The target is the Doc toxin (death on curing protein) from Actinomycetes: MTYLIVLGGDAEDDIVGILEWSVNHFGSSVRDGYLALIEAVLARIADDPELPGSRDRDDLGLGLRTVHLRTGRDEVSPAVRRIANPRHFVVYRQVDEVIEVVRLLHDAMHIPARRILE

The starting antibody Fv, numbered sequentially along each chain, is: VH: QVQLVQSGAEVKKPGASVKVSCKASGYTFLYYYINWVRQAPRQGLEWMGMIEATFGNTRYAQKFKDRVTMTRDTSTSTVYMELSSLRSEDTAVYYCARAVDYIGYKMGLDYWGQGTLVTVSS VL: DIVMTQTPLSLSVTPGQPASISCRSSESLLDSNDFSLLYWYLHKPGQPPQLLIYLVSKRASGVPDRFSGSGSGTDFTLKISRVEAEDVGVYYCMQQLQPPHTFGGGTKVEIK

The two are predicted to dock like this:
Amino acid sequence: MTYLIVLGGDAEDDIVGILEWSVNHFGSSVRDGYLALIEAVLARIADDPELPGSRDRDDLGLGLRTVHLRTGRDEVSPAVRRIANPRHFVVYRQVDEVIEVVRLLHDAMHIPARRILE
Amino acid sequence: QVQLVQSGAEVKKPGASVKVSCKASGYTFLYYYINWVRQAPRQGLEWMGMIEATFGNTRYAQKFKDRVTMTRDTSTSTVYMELSSLRSEDTAVYYCARAVDYIGYKMGLDYWGQGTLVTVSS
Amino acid sequence: DIVMTQTPLSLSVTPGQPASISCRSSESLLDSNDFSLLYWYLHKPGQPPQLLIYLVSKRASGVPDRFSGSGSGTDFTLKISRVEAEDVGVYYCMQQLQPPHTFGGGTKVEIK
Repeated sequence: MTYLIVLGGDAEDDIVGILEWSVNHFGSSVRDGYLALIEAVLARIADDPELPGSRDRDDLGLGLRTVHLRTGRDEVSPAVRRIANPRHFVVYRQVDEVIEVVRLLHDAMHIPARRILE
Repeated sequence: QVQLVQSGAEVKKPGASVKVSCKASGYTFLYYYINWVRQAPRQGLEWMGMIEATFGNTRYAQKFKDRVTMTRDTSTSTVYMELSSLRSEDTAVYYCARAVDYIGYKMGLDYWGQGTLVTVSS
Repeated sequence: DIVMTQTPLSLSVTPGQPASISCRSSESLLDSNDFSLLYWYLHKPGQPPQLLIYLVSKRASGVPDRFSGSGSGTDFTLKISRVEAEDVGVYYCMQQLQPPHTFGGGTKVEIK
């Protein structure tokens, strides 16, 4: 059973920003590796929104969950550059049969619950 | 634009301590490490240690481990390096420099403060 | 500690001529991402050091394309295709594979 993934506007902006930064500083192979990692983690969320390594984060907002991109490192094709130490987690929530991706945030950020949903 | 602005020159006696500040601006302070590098007269560059801005975790070179303390104040985007039990060979220009780890890859020390001369003399 | 050895200690270069600086590490600088964690800095008189090259060969923002880096493992080279007056200073290589992060001894570049 696979849930539908919907990217919120803020999540799309987060992904674009991460990928643009990656290509500008480290080149296309690193950008493509980070994209593949994001896609692998999103596919895992779609398959099981309560996947191993995910966290219930009602403290950030009711119904929110997070999962760190590191959890998907082994799901990426070996033909693509491996990102050994990714620095972002995915913030998402399930609404009926849809998974809404709210943000991709750097793991060094301290974020009050209200600001994630604004 | 990125800036690292350090506190002014200091003159100290042997056995004293010095605390140098490094105020960051023009970027998101929390994604970066601040490294401290010094250069004694007629010498090369020497790495002293680093502090992670968000959680304050530190790593010190073994040579300085017992005498150096690095701290930060996230509310002012400022990092501090304190070196104690000063000796004459600690006379040097002390630099703060930032390092980014945004996606797990290291760019090196991309921006440096202006340097702070610390003179240790009797 | 990883020892970084630079040669030569100094270069005197006619303007417009190439320059080449060698850096050797006591251990391989290759990390788990297949990058060699080798960096080049220029320390001009009266200025703080500035990053020139990261990850062996990638130019930092604003660095002219006359600067290029190459190498792998333990042997690395910085080349300046045409030395200009603004390139005067001391060049340092640095490793970031493991703490303590260590610098080479420096190479002074002068115009003759």

Nothing here is measured; every structure and every effect on binding is a computed prediction.

Is binding impaired by VH I103S? Yes, it is predicted to weaken. The isoleucine, in CDR-H3, nestles against the target's Trp21, Ser22, Phe26 and Tyr34. The serine variant cannot be placed reliably, but a small, polar side chain is probably a poor substitute on so aromatic a surface.

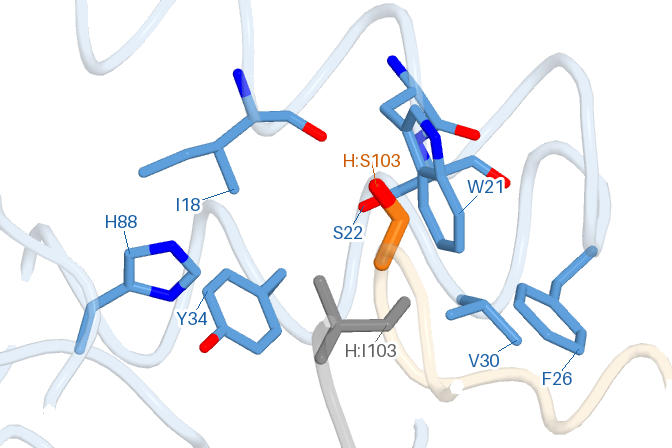
VH I103S is laid onto the earlier pose, with the old side chain gray, the new one orange, and target residues including Trp21, Phe26 and Tyr34 blue. Dashes in these pictures mark polar contacts in a single prediction; a bond that most other predictions lack is treated as absent in the text.

Does the VH Y105E variant retain less affinity than the working design? Yes, its predicted affinity is lower. This CDR-H3 tyrosine lies against the target's Phe26, Val30 and Ile83. Where glutamate would sit is uncertain, though burying a charge among nonpolar residues is usually costly.

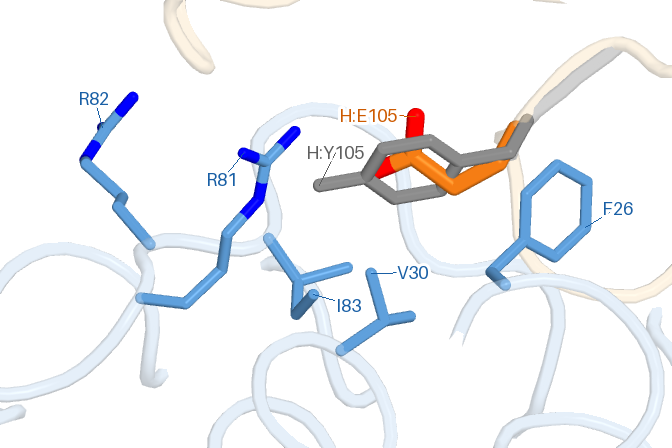
VH Y105E appears beside target Phe26, Val30 and Ile83.

Up, down or flat: where does binding go after VH Y102F? Roughly flat, in the prediction. Both rings meet the target's Ile18, Trp21, His88 and His106, and the hydrogen bond to His106 survives because it uses the CDR-H3 backbone. Neighboring VH Asp101 also settles against target Arg87. With no clear gain, the tyrosine stays.

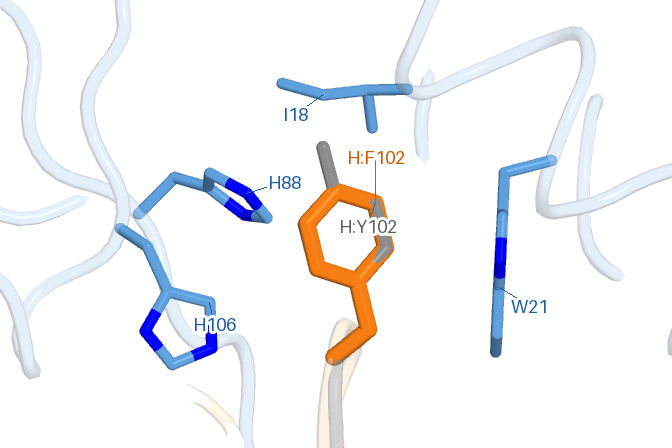
VH Y102F is shown among target Ile18, Trp21, His88 and His106.

Could VH D101N with VH Y105F boost affinity? No, the pair is expected to reduce it. VH Asp101 forms a salt bridge with target Arg87, which neutral asparagine cannot do, while phenylalanine removes only a hydroxyl from VH Tyr105. The missing charge is the likelier culprit, but the edits come together and the variant's geometry is unclear.

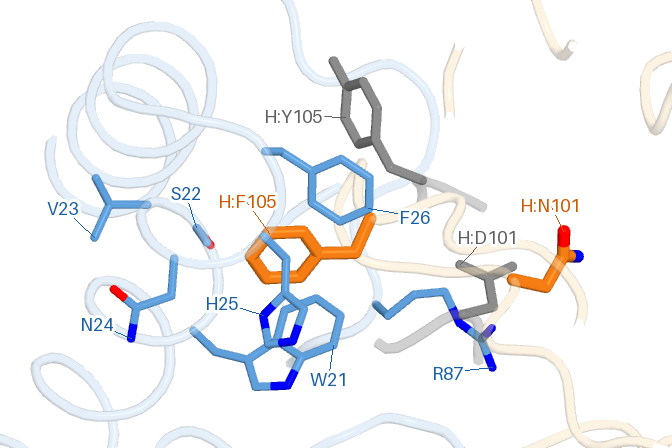
VH D101N and VH Y105F are laid onto the earlier pose, with target Trp21, Phe26 and Arg87.

True or false: VH G104L with VH K106I changes binding very little? False; predicted binding deteriorates. In the working design, the glycine only grazes target Asn85 and Arg87, and the lysine hardly reaches target Phe26. Such faint contacts do not explain the loss, and the variant has no dependable placement. Perhaps CDR-H3 needs glycine's flexibility, though this step cannot separate the edits.

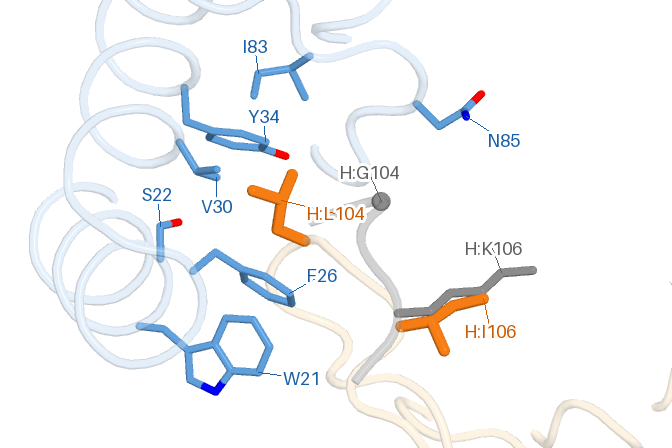
VH G104L and VH K106I are overlaid on the earlier pose, near target Phe26, Ile83 and Asn85.

Is binding impaired by VH D101Y with VL K58P? Yes, the computed binding suffers. Tyrosine cannot replace the salt bridge to target Arg87, and proline may distort CDR-L2, where the lysine rests on target Phe26. Either could be responsible, and the variant is modelled too uncertainly to say more.

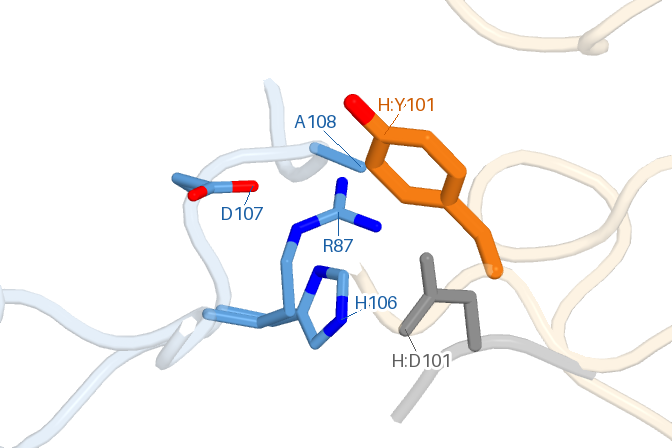
VH D101Y is overlaid on the earlier pose, beside target Arg87 and His106.

Does a variant with VH Y31S and VH Y105F retain less affinity? No, it is predicted to hold more. VH Tyr31, in CDR-H1, leans on target His106 and Met109; serine merely brushes Arg87, His106 and Ala108, and VH Phe29 now meets Met109. VH Phe105 keeps the tyrosine's contacts with target Phe26, Val30 and Ile83. The smaller serine may let its loop settle, or the less polar ring may suit its patch, so neither earns sole credit. Both enter the working design.

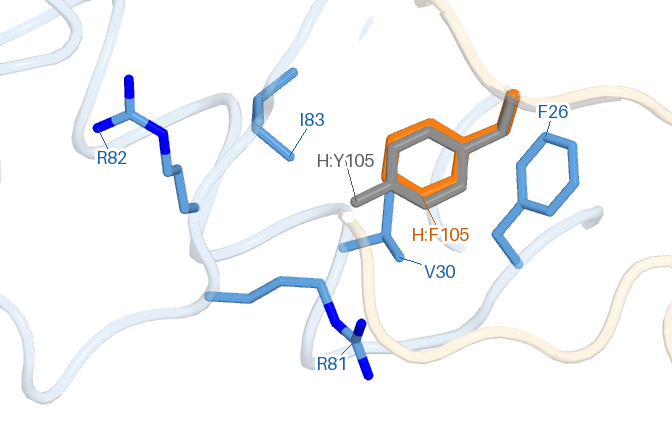
VH Y105F is shown with target Phe26, Val30 and Ile83.

Is binding up, down or flat after VL N33D? Sharply down, by prediction. This CDR-L1 asparagine hydrogen-bonds through its backbone to target Arg81 and through its side chain to the backbone of target Ala84. Aspartate's position is unresolved, but it lacks the amide's hydrogen-bond donor, which may be what Ala84 needs.

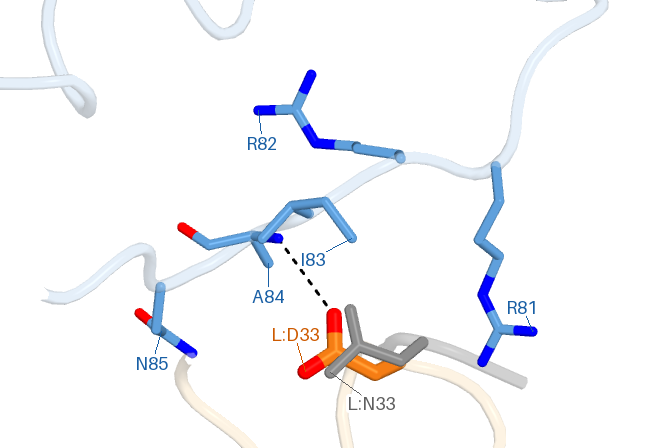
VL N33D appears alongside target residues Arg81 through Asn85.

Could VH Y102F boost affinity in the present working design? No, here it is predicted to reduce binding. The tyrosine still contacts target Ile18, Trp21, His88 and His106, yet phenylalanine can no longer be positioned with confidence. The contacts do not explain the difference, so take this as a caution that an edit tolerated in one background may not be in another.

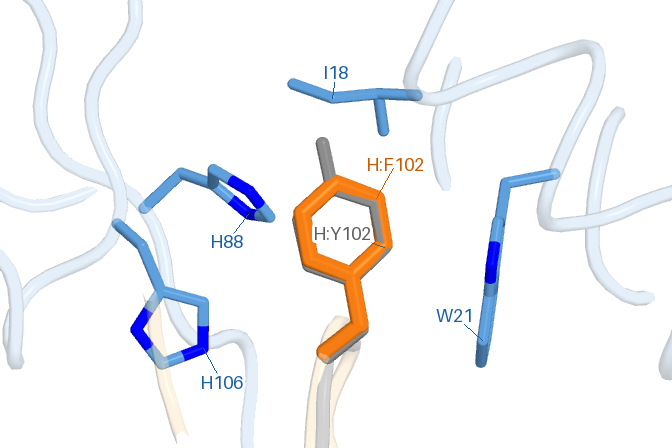
VH Y102F is drawn with target Ile18, Trp21, His88 and His106.

True or false: VH T54M makes little difference to binding? False; modelled binding deteriorates greatly. In the working design this CDR-H2 threonine only skims target Ala108, too little contact to account for the drop. Methionine may be too long for the site, although no reliable structure confirms it.

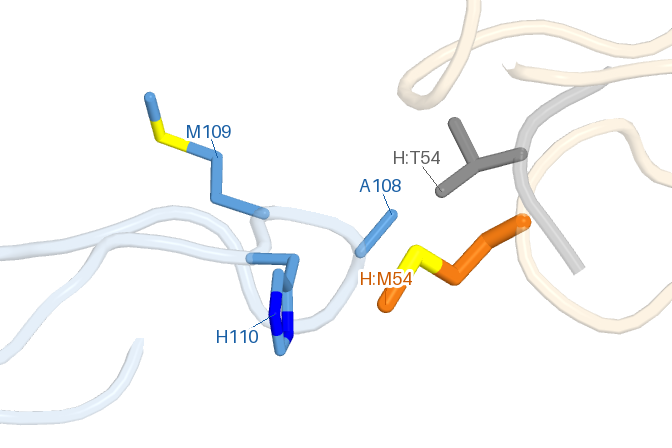
VH T54M is shown near target Ala108, Met109 and His110.

Is binding impaired by VH I103Y with VL Y54L? Yes, severely, according to the prediction. A tyrosine may crowd the space that VH Ile103 fills among target Trp21, Ser22, Phe26 and Tyr34. VL Tyr54, a framework residue, touches target His25 and Phe26 and hydrogen-bonds to the His25 backbone, a bond leucine's side chain cannot make. The variant's arrangement is uncertain, and blame cannot be divided.

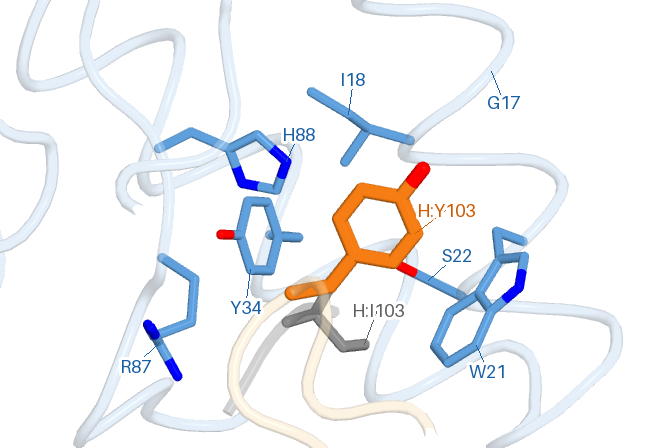
VH I103Y appears among target Trp21, Ser22 and Tyr34.

Does the VH D101L variant retain less affinity than the working design? Yes, far less is predicted. The aspartate lies against target Arg87 and pairs with its charge, while its backbone bonds to Arg87 and His106. Leucine finds no clear placement and offers no charge. Because this edit comes alone, it strengthens the suspicion that losing the salt bridge also hurts the asparagine and tyrosine variants.

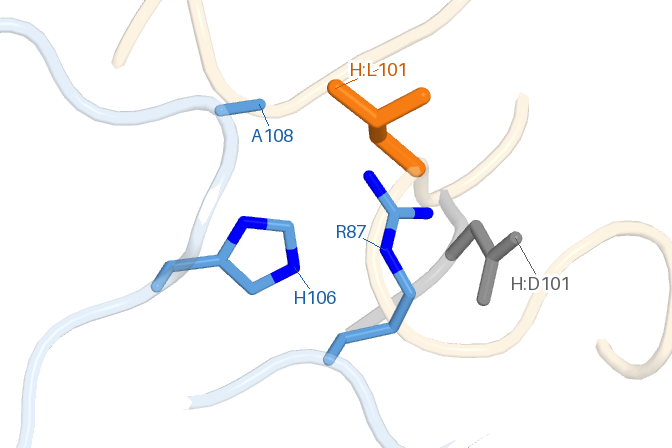
VH D101L is laid onto the earlier pose, with target Arg87, His106 and Ala108.

Up, down or flat: what follows VL S32E? Predicted binding goes up. The serine in CDR-L1 scarcely reaches target Ala84, whereas glutamate rests against it. The extra length probably helps close the gap to this target loop, and the edit joins the working design.

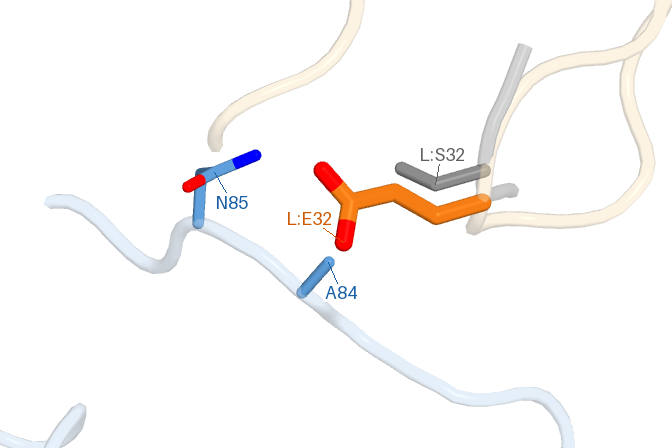
VL S32E is shown beside target Ala84 and Asn85.

Could VH T54F tighten the hold on the target? No, it is expected to loosen it greatly. Threonine now sits against target Ala108, and phenylalanine touches both Ala108 and Met109. Added contact is evidently no guarantee of improvement. As with methionine, the bulk may strain the surrounding fit.

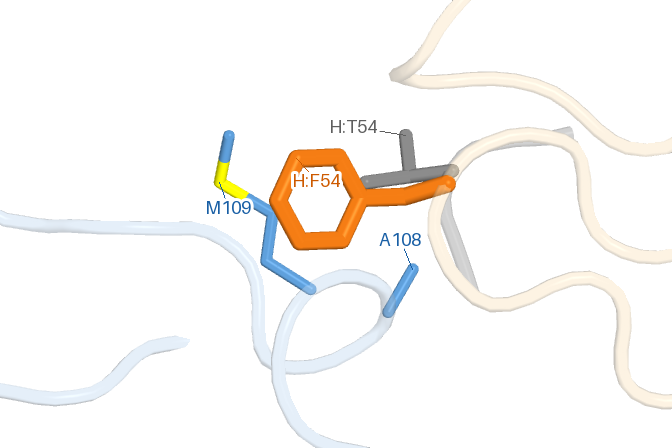
VH T54F appears with target Ala108 and Met109, the old binder laid onto the new pose.

True or false: VH F105I leaves binding much as it is? False; computed binding improves. Isoleucine keeps contact with target Phe26 and Val30 but gives up Ile83, and VH Ile103 loses touch with target Trp21. Those losses do not explain a gain, though a compact, branched side chain may fit this nonpolar patch more comfortably. The working design takes the isoleucine.

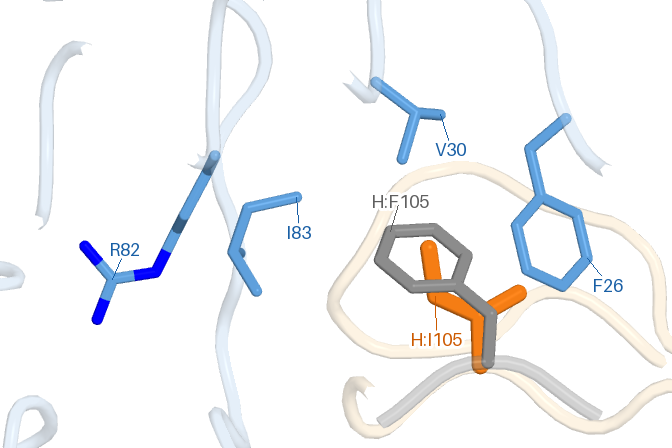
VH F105I is drawn with target Phe26, Val30 and Ile83.

Is binding impaired by VL Y54K? Yes, the predicted loss is large. Tyrosine covers target His25 and Phe26 and bonds to the His25 backbone, while lysine makes only glancing contact with His25. VH Ile103 regains target Trp21, but that apparently cannot make up for the missing ring and hydrogen bond.

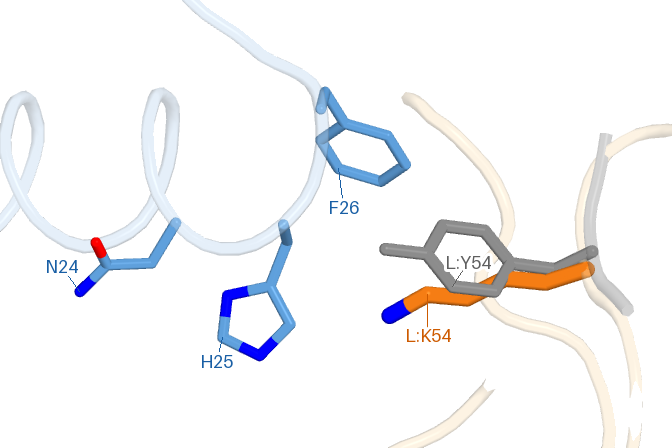
VL Y54K is shown near target Asn24, His25 and Phe26.

Does a variant with VH T54L and VL F35W retain less affinity? Yes, it is modelled to retain much less. Leucine still touches target Ala108 but lacks the hydrogen bond that threonine now makes to its backbone. Tryptophan, in CDR-L1, keeps phenylalanine's contacts with target Val30 and Arg81. Elsewhere, VH Ile103 recovers target Trp21, while VH Phe29, Phe55 and Asp101 lose their packing against target Met109, Ala108 and Arg87, respectively. The other edits at VH position 54 make leucine the main suspect, without clearing tryptophan.

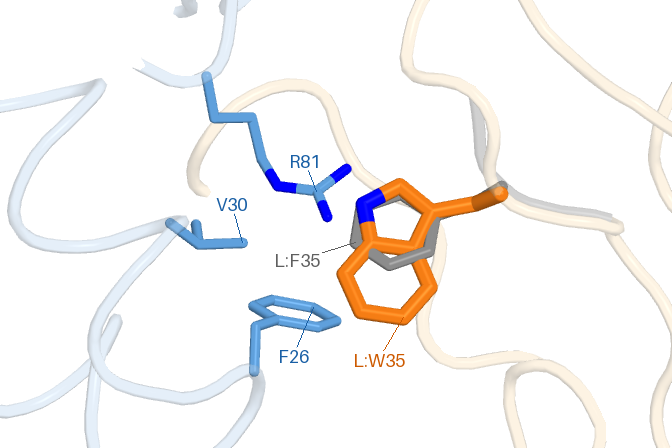
VL F35W appears with target Phe26, Val30 and Arg81.

The best design overall carries VH Y31S, VH Y105I (by way of phenylalanine) and VL S32E. It is predicted to bind far better than the start, and its interface is modelled with moderate confidence.

Its sequence is: VH: QVQLVQSGAEVKKPGASVKVSCKASGYTFLSYYINWVRQAPRQGLEWMGMIEATFGNTRYAQKFKDRVTMTRDTSTSTVYMELSSLRSEDTAVYYCARAVDYIGIKMGLDYWGQGTLVTVSS VL: DIVMTQTPLSLSVTPGQPASISCRSSESLLDENDFSLLYWYLHKPGQPPQLLIYLVSKRASGVPDRFSGSGSGTDFTLKISRVEAEDVGVYYCMQQLQPPHTFGGGTKVEIK

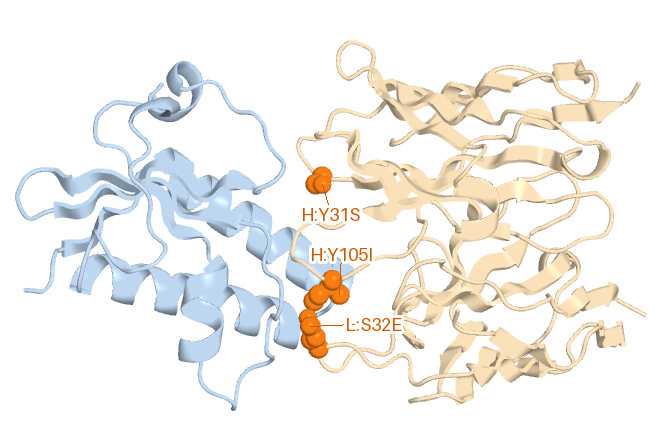
The whole final complex shows the target in pale blue and the binder in pale orange, with side chains that differ from the start as orange spheres.

What, then, does this target want from a binder? On the helical surface around its Trp21, Phe26 and Val30, the predictions favor hydrophobic side chains from CDR-H3: tyrosine at VH 102 and isoleucine at VH 103 and 105. VH Val100 and Met107 also touch this surface, though neither is varied here. Beside them, VL Tyr54 supplies a ring and a hydrogen bond to target His25.

Along the target's loops, the predictions favor specific polar partners: VH Asp101 for Arg87, VL Asn33 for the Ala84 backbone, and the small VH Thr54 for Ala108. They also favor the reach of VL Glu32, which in the final model hydrogen-bonds to target Asn85. Serine at VH 31 is supported only as part of a pair.

The changes they disfavor are bulk at VH 54, loss of the charge at VH 101, serine at VH 103, an acid at VH 105 or VL 33, and loss of the tyrosine at VL 54.